# Antibody Fv design against a two-component response regulator

Target, a response regulator sequence (possibly a single domain) from a Candidatus Omnitrophica bacterium: MTDKKRILIVEDEKAMVDMLTIRLAKDGNYEIISAYDGQEGLQMAQKQNPDLIILDLMLPKLDGYKVCRMLKFSDIHKNIPIIIYSARTQEHDKKLAQECGADAYIPKTLGQSVLVDKIKKILSS

Starting antibody Fv: VH: QVQLQESGPGLVKPSETLSLTCTVSGSSVNEIEVHWVRQPPGKGLEGLGVIALSGYISYNSALMSRVTISKDNSKSQVSLKMSSLTAADTAVYYCARDGPEGYLDVWGQGTTVTVSS VL: DIQMTQSPSSLSASLGDRVTISCSASQGISNLLNWYQQKPDGTVKLLIYYASKLQSGVPSRFSGSGSGTDYTLTISSLQPEDIATYYCQQGLDSPATFGGGTKLEIK

A model of the two together, with the target as the first chain:
């Protein structure tokens, strides 16, 4: 495979984006693009058509549930896999993630290895 | 059916704090995004702020020093507080839901607030 | 901030006329454009969401179109109950911002 998979990270904390970018570079041949609020995240997803989105919930301008829902309403973009990666761990947060159409929900408390394994599974399908 | 109902004081004096509540029925307040919108007499609609599904709160930048939005899950309510009232804050105040099917698709009836001495 | 410019500010038309109302955003808003009807009694109702999708229960004479920065609400055949003020609203930035409104009257 010579084509890189494009992963969009939507996360308002730059340090988290940098850590995820470094970790993903070690584990695969990915092109990482980043957005730092929900408005930018939605627009980048629509314009750059990533192969997968890592999406935080607590975002300025549009929160992660809203970004997820709006992409899944789009006939063009609804098939882009979305992993919600969040510090929120309550059962109702999982339910809302499923209802907005997220493909997976991964608590940040489980660490980056769980996220990386899920990314590999989704992108190898 | 989701329904929203605003309640508040009607008449308030300048310099006081306005307190409004939006009571949500037919859904949990944690399952909807709630917007506050006002309309001064003879003027257009002005968004005041929103509490998103995640709990993130965004305010109108012109008003953010005076406006606070909060929610109370046990009462199924979203509250708006606005300090330092002036006559310019006289308006009809609405709450509205952004639900899974569309943008502001359910509106309350609105409550009239008059700021007068 | 995303500014919404709506025109005309008022409009008078005859029953059965085709009516168009325009809305322009200060930047591209990715079809996150909604149209509302406010009746004279103050009641506000969603008509169109995602630029062109008709809300349930809204008559098919209402339609929305546009993309990027420019959007249009159309009433294909004006009816007496369409006396109202119409607002566009962008959903890309929070909180929502509205156009200035279009007051529609019937001659």
């Amino acid at each position: 495979m010579t084509d890189k998979k494009r992963i969009l990270i939507v996360e308002d904390e730059k340090a988290m984006v940098d850590m995820l970018t470094i970790r993903l570079a070690k584990d695969g041949n990915y092109e990482i693009i980043s957005a730092y609020d929900g408005q930018e995240g939605l627009q980048m997803a629509q314009k750059q058509n990533p192969d997968l989105i890592i999406l935080d919930l607590m975002l300025p301008k549009l929160d992660g549930y809203k970004v997820c829902r709006m992409l899944k309403f789009s006939d063009i973009h609804k098939n882009i896999p979305i992993i919600i990666y969040s510090a929120r761990t309550q059962e109702h947060d999982k339910k809302l993630a499923q209802e907005c159409g997220a493909d997976a929900y991964i608590p940040k408390t489980l660490g980056q290895s769980v996220l990386v394994d899920k990314i590999k599974k989704i992108l190898s399908s | 059916q989701v329904q929203l109902q605003e309640s508040g004081p009607g008449l308030v004096k300048p310099s006081e704090t306005l307190s409004l509540t939006c009571t949500v029925s037919g859904s949990s307040v944690n399952e909807i995004e709630v917007h506050w919108v006002r309309q001064p007499p003879g003027k257009g609609l002005e968004g005041l702020g929103v509490i998103a599904l995640s709990g993130y709160i965004s305010y109108n930048s012109a008003l953010m020093s005076r406006v606070t939005i909060s929610k109370d899950n046990s009462k199924s309510q979203v509250s708006l507080k606005m300090s330092s009232l002036t006559a310019a804050d006289t308006a009809v105040y609405y709450c509205a839901r952004d639900g899974p099917e569309g943008y502001l698709d359910v509106w309350g009836q609105g409550t009239t607030v008059t700021v007068s001495s | 901030d995303i500014q919404m410019t709506q025109s005309p500010s008022s409009l008078s038309a005859s029953l059965g006329d085709r009516v168009t109302i325009s809305c322009s955003a200060s930047q591209g808003i990715s079809n996150l454009l909604n149209w509302y009807q406010q009746k004279p009694d103050g009641t506000v109702k969603l008509l169109i969401y995602y630029a062109s999708k008709l809300q349930s229960g809204v008559p098919s004479r209402f339609s929305g179109s546009g993309s990027g920065t420019d959007y249009t609400l159309t009433i294909s055949s004006l009816q007496p109950e369409d006396i109202a003020t119409y607002y566009c609203q962008q959903g890309l930035d929070s909180p929502a911002t509205f156009g200035g409104g279009t007051k529609l009257e019937i001659k």

The site combines a target loop, Leu57 to Asp63, with helical surfaces bearing Gln39, Gln43 and Gln46 on one side and Tyr65, Lys66, Arg69, Met70 and Phe73 alongside. Binder residues are marked HC (heavy chain) or LC (light chain), and unmarked residues are the target's. Numbering runs sequentially along each chain, without an antibody numbering scheme. All structures and binding effects are computed rather than measured, and may be mistaken.

## The Met70 patch and the target loop

The first design makes the swap LC L32A in CDR-L1, where leucine rests against Met70. The prediction is a probable wash. Alanine still reaches Met70, while HC Leu53 moves its backbone hydrogen bond from Asp63 to Arg88. Leucine's bulk seems dispensable, but the starting design stays.

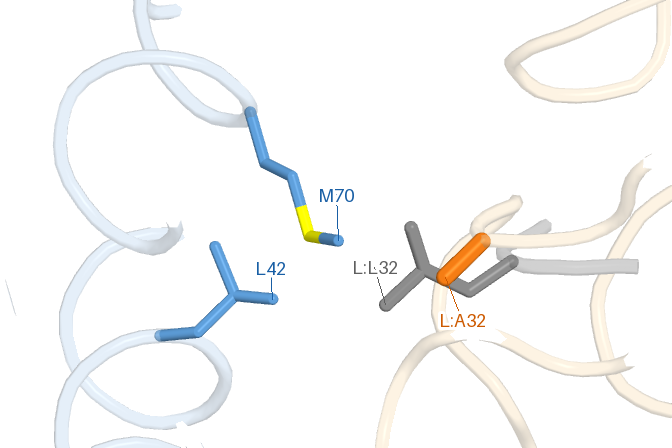
LC L32A near Leu42 and Met70, with the old side chain gray, the new one orange and target residues blue. In every panel, a dashed line is a polar contact in that particular model; the text counts only contacts that most of the models share.

HC L53N comes paired with HC E101K. The leucine lies against Tyr65 and hydrogen-bonds to Asp63 through its backbone, while the glutamate grazes Phe73. With both in place, the binder is predicted to underperform the best design so far. No reliable pose emerges. Losing a greasy contact or bringing lysine near Arg69 could each be responsible.

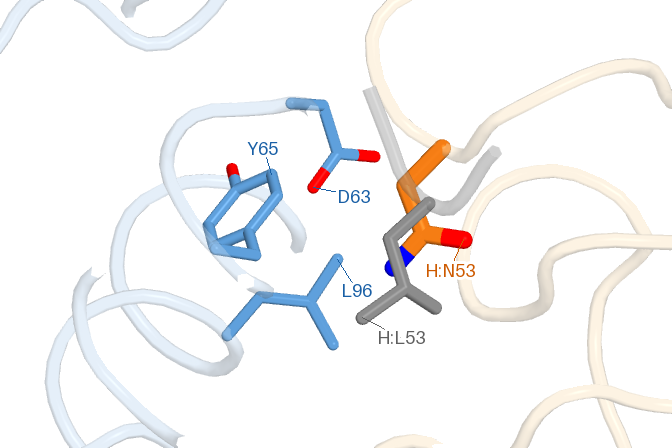
HC L53N beside Asp63, Tyr65 and Leu96.

HC Y56R replaces a CDR-H2 tyrosine lying across Met58, Leu59 and Pro60. What follows for predicted binding is severe impairment. The complex cannot be modelled with confidence, but a flexible, charged arginine is plausibly a poor substitute for a flat ring on this nonpolar stretch.

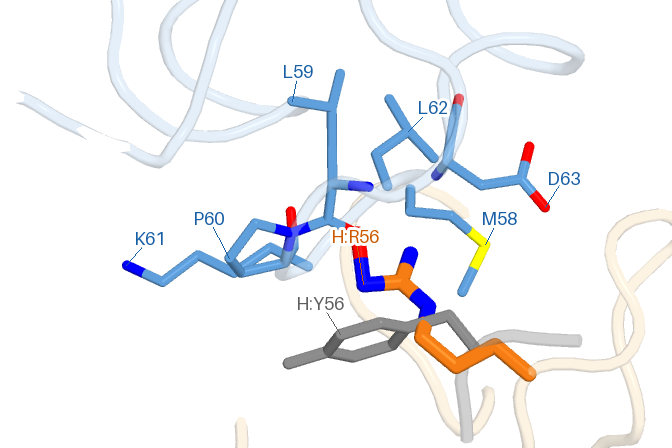
HC Y56R by the loop from Met58 to Asp63.

LC L32M again changes the leucine that touches Met70. We'd expect binding on par with the best design so far. Methionine keeps that contact and adds Leu42, while LC Tyr50 loses Phe73. The position appears to tolerate nonpolar side chains of different sizes, and leucine stays.

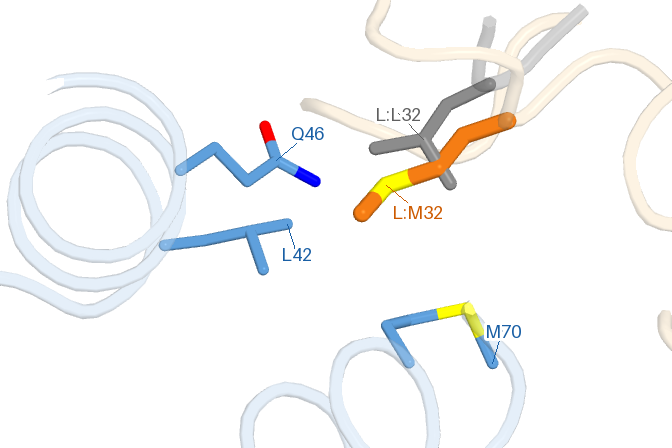
LC L32M with Leu42, Gln46 and Met70.

The next design combines HC A52L, at an alanine against Asp63, with HC Y103R, at a tyrosine against Lys66 and Met70. The predicted effect is a probable impairment. The pose is uncertain. Leucine may crowd the loop, or arginine may be repelled by Lys66.

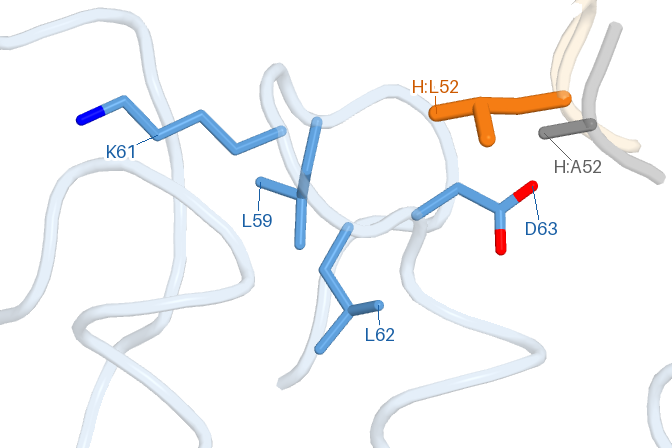
HC A52L near Leu59, Lys61, Leu62 and Asp63.

HC E31V removes a glutamate that pairs with Lys95 and touches Leu96, and LC Y50L removes a ring that meets Met70 and Phe73. The modelled binder appears to fall short of the best design so far. With no dependable pose, the cost cannot be assigned to either the lost charge or the lost ring.

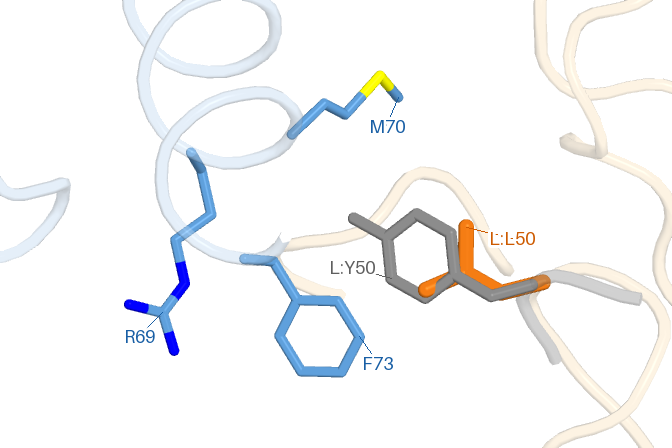
LC Y50L facing Arg69, Met70 and Phe73.

## Asp63, Lys66 and Arg69

HC S54T and HC D98V arrive together. The serine nestles among Met58, Asp63 and Tyr65, hydrogen-bonding to Asp63 and, through its backbone, to Arg88. The aspartate forms a salt bridge with Lys66. The computed consequence is a large loss of binding, with no trustworthy pose. Threonine's methyl may not fit the tight niche, and valine cannot pair with lysine, so either could be at fault.

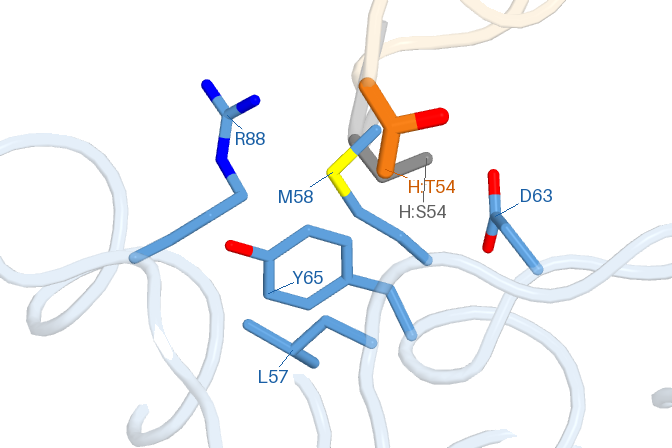
HC S54T among Met58, Asp63, Tyr65 and Arg88.

HC P100I changes a CDR-H3 proline that only brushes Arg69 and Phe73, while LC Y50W enlarges the ring against Met70 and Phe73. For this variant, we'd expect stronger binding, and it becomes the best design so far. Isoleucine lies against Lys66 and Arg69, tryptophan keeps Phe73, and HC Glu101 gains a salt bridge to Arg69. A better-seated CDR-H3 may explain the gain, though the swaps are not separated here.

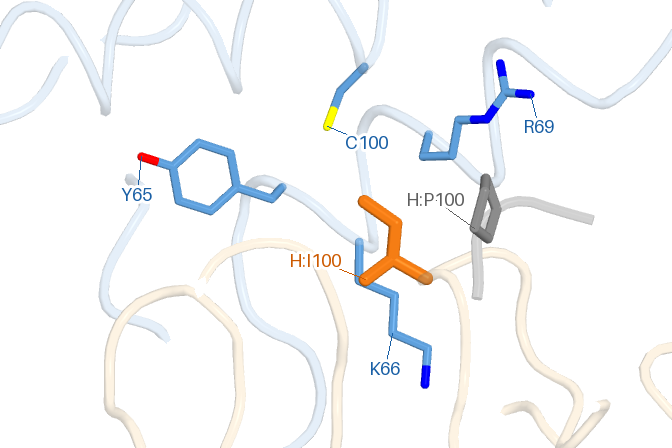
HC P100I near Tyr65, Lys66, Arg69 and Cys100, with the old binder laid onto the new pose.

## CDR-L3 and the Gln39 helix

LC L92F and LC D93S alter neighbours, a leucine against Gln39 and Gln43 and an aspartate against Gln39. Together they are predicted to be a wash, and neither is kept. Phenylalanine adds Leu42 and serine hydrogen-bonds to Gln39, but HC Ser54 loses a hydrogen bond to Asp63. A flat result can hide opposing effects.

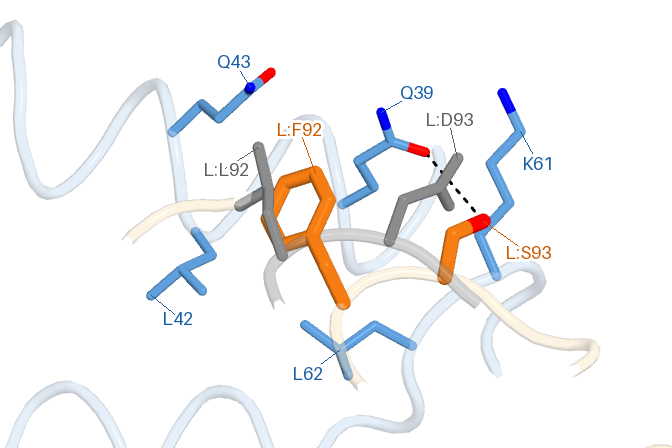
LC L92F and LC D93S near Gln39, Leu42, Gln43 and Lys61.

LC L92F now goes in alone, replacing the leucine against Gln39 and Gln43. The binder is predicted to do far worse than the best design so far. Its placement is unreliable, though the rigid ring may fit these glutamines less well than leucine does.

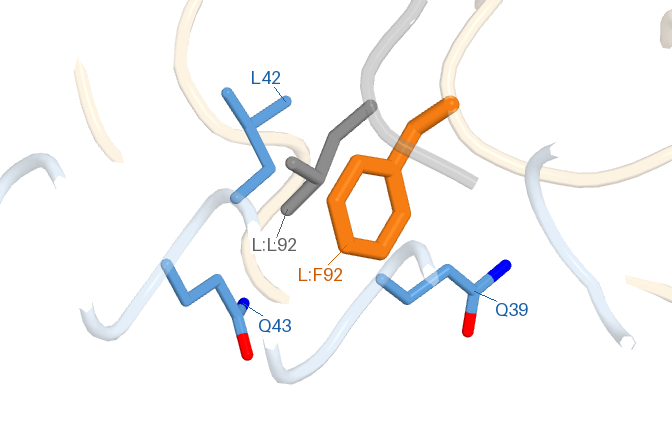
LC L92F beside Gln39, Leu42 and Gln43.

LC D93S alone replaces the aspartate resting against Gln39. What follows for predicted binding is a large enhancement, and the swap is carried forward. Serine hydrogen-bonds to Gln39, and LC Gln27 now does too. A small neutral hydroxyl probably suits this amide better than a carboxylate, which is costly to strip of water. In the paired design, phenylalanine apparently cancelled this benefit.

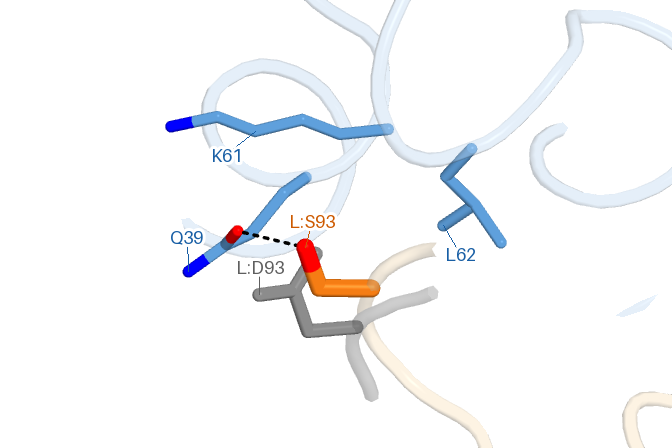
LC D93S with Gln39, Lys61 and Leu62.

## The loop around Lys61

HC A52S changes the alanine against Asp63. It comes with LC S94T, at a serine that touches Lys61 and hydrogen-bonds to its backbone through both main chain and side chain. We'd expect binding to match the best design so far, which stays. Threonine preserves those bonds and the new serine bonds to Asp63, but HC Ser54 loses its close fit against Asp63 and Tyr65. The gains and losses may simply balance.

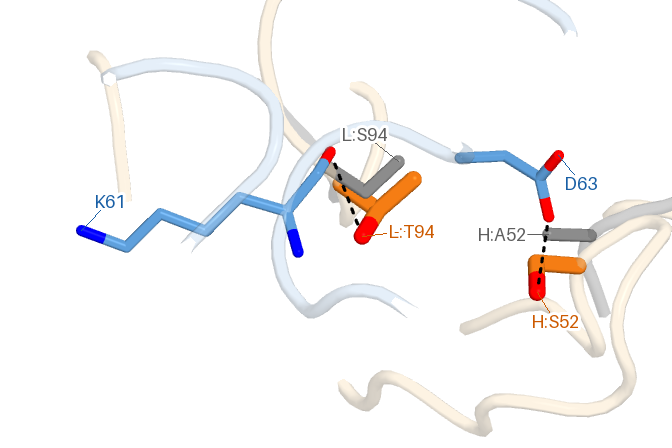
LC S94T and HC A52S next to Lys61 and Asp63.

HC I100L reshapes the side chain against Lys66, while LC S94Y replaces the serine bonded to Lys61. The prediction is a probable improvement, and both are kept. Leucine still meets Lys66. Tyrosine gives up the side-chain hydrogen bond but keeps the backbone one, and spreads over Lys61, Leu62, Asp63 and Lys66. That broader coverage is a plausible cause, although neither swap is tested alone.

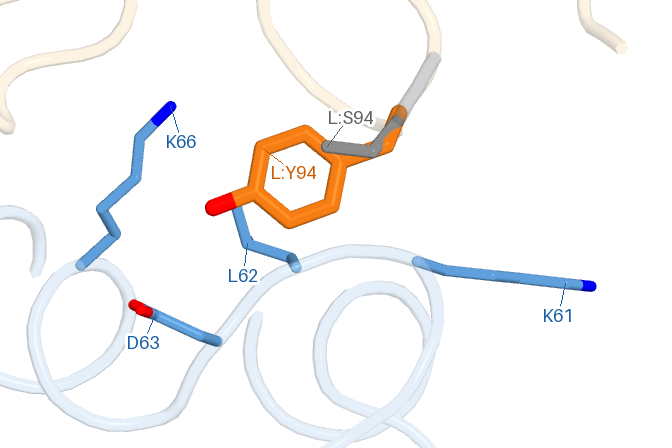
LC S94Y with Lys61, Leu62, Asp63 and Lys66.

## Gln43, Gln46 and the Arg69 helix

LC L92F is tried in this new background, where leucine still touches Gln39 and Gln43. With it in place, the modelled binder appears to underperform the best design so far. Phenylalanine touches the same glutamines, but LC Gly28 and LC Ser30 lose their hydrogen bonds to Gln43. The ring may be nudging CDR-L1 off the helix.

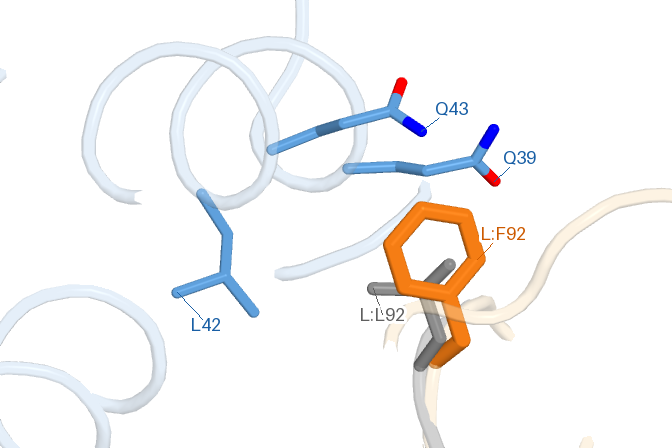
LC L92F near Gln39, Leu42 and Gln43.

LC W50Y restores the original tyrosine where tryptophan now only skims Phe73. Predicted binding shows no net change, so tryptophan stays. Tyrosine makes just a glancing contact with Met70. Either ring seems adequate, hinting that the earlier paired gain owed more to HC position 100, though the background has since changed.

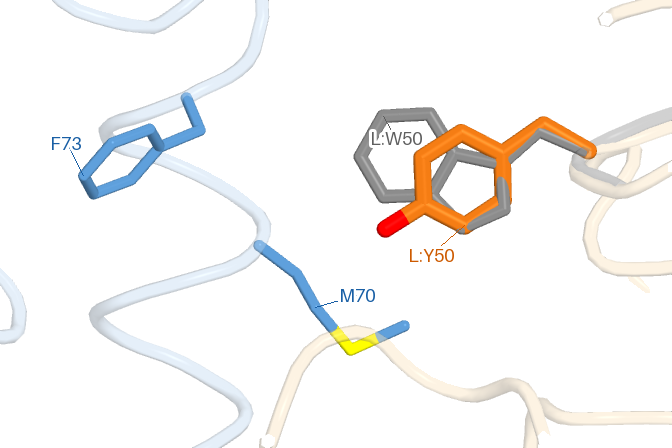
LC W50Y facing Met70 and Phe73.

LC S30R replaces a serine that hydrogen-bonds to Gln43 and Gln46. We'd expect binding far weaker than that of the best design so far. Arginine touches both glutamines but bonds only to Gln46, and sits close to Lys47. LC Gly28 also loses its bond to Gln43. Charge repulsion and excess bulk are the likely reasons.

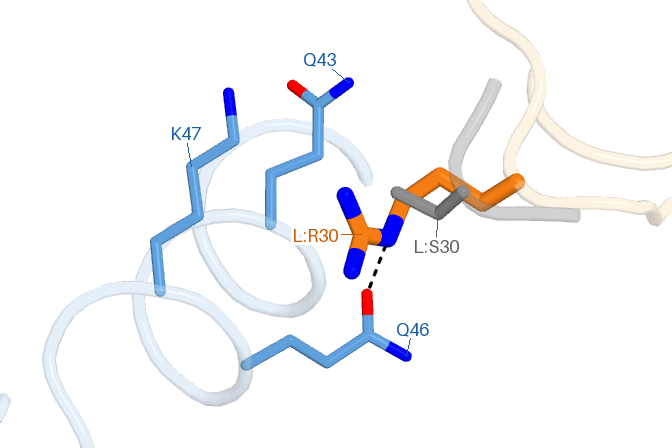
LC S30R beside Gln43, Gln46 and Lys47.

HC E101D shortens the glutamate that lies against Arg69 and forms a salt bridge with it. The predicted effect is a probable impairment. Aspartate keeps both interactions, so the contacts do not explain the loss. The shorter reach may strain their geometry.

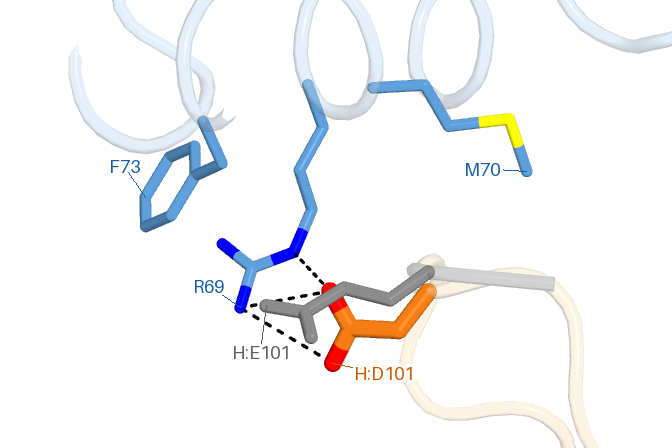
HC E101D near Arg69, Met70 and Phe73.

## What the target wants from a binder

The best design overall carries HC P100L with LC Y50W, D93S and S94Y. It is predicted to bind far better than the start, with a confidently modelled interface.

Its sequence: VH: QVQLQESGPGLVKPSETLSLTCTVSGSSVNEIEVHWVRQPPGKGLEGLGVIALSGYISYNSALMSRVTISKDNSKSQVSLKMSSLTAADTAVYYCARDGLEGYLDVWGQGTTVTVSS VL: DIQMTQSPSSLSASLGDRVTISCSASQGISNLLNWYQQKPDGTVKLLIYWASKLQSGVPSRFSGSGSGTDYTLTISSLQPEDIATYYCQQGLSYPATFGGGTKLEIK

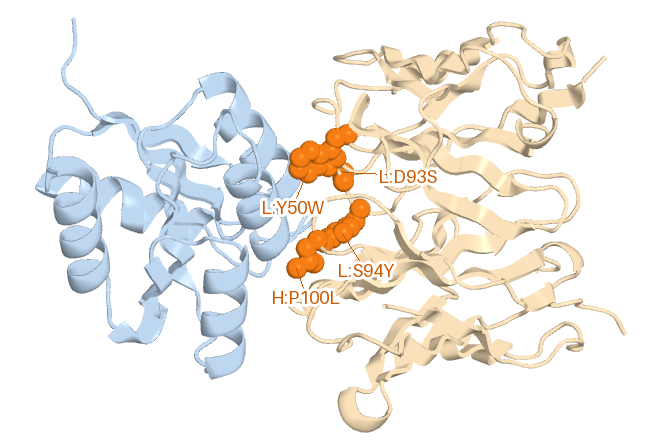
The whole final complex, with the target pale blue, the binder pale orange and side chains that differ from the start as orange spheres.

Along the glutamine-rich helix, the predictions favor small, neutral hydrogen-bonding side chains. Serine at LC 93 gives the clearest single gain, and serine at LC 30 holds Gln43 and Gln46. Leucine is the preferred fit at LC 92.

Over the target loop, they favor tyrosine at HC 56 and, on paired evidence, at LC 94, with HC Leu53 and Ser54 bonded to Asp63. Facing Lys66 and Arg69, the favored arrangement is a branched nonpolar residue at HC 100 between acidic partners, HC Asp98 and Glu101. LC 32 tolerates alanine, leucine or methionine, and LC 50 accepts tyrosine or tryptophan.

The predictions argue against arginine at HC 56 or LC 30, phenylalanine at LC 92, and aspartate at LC 93 or HC 101.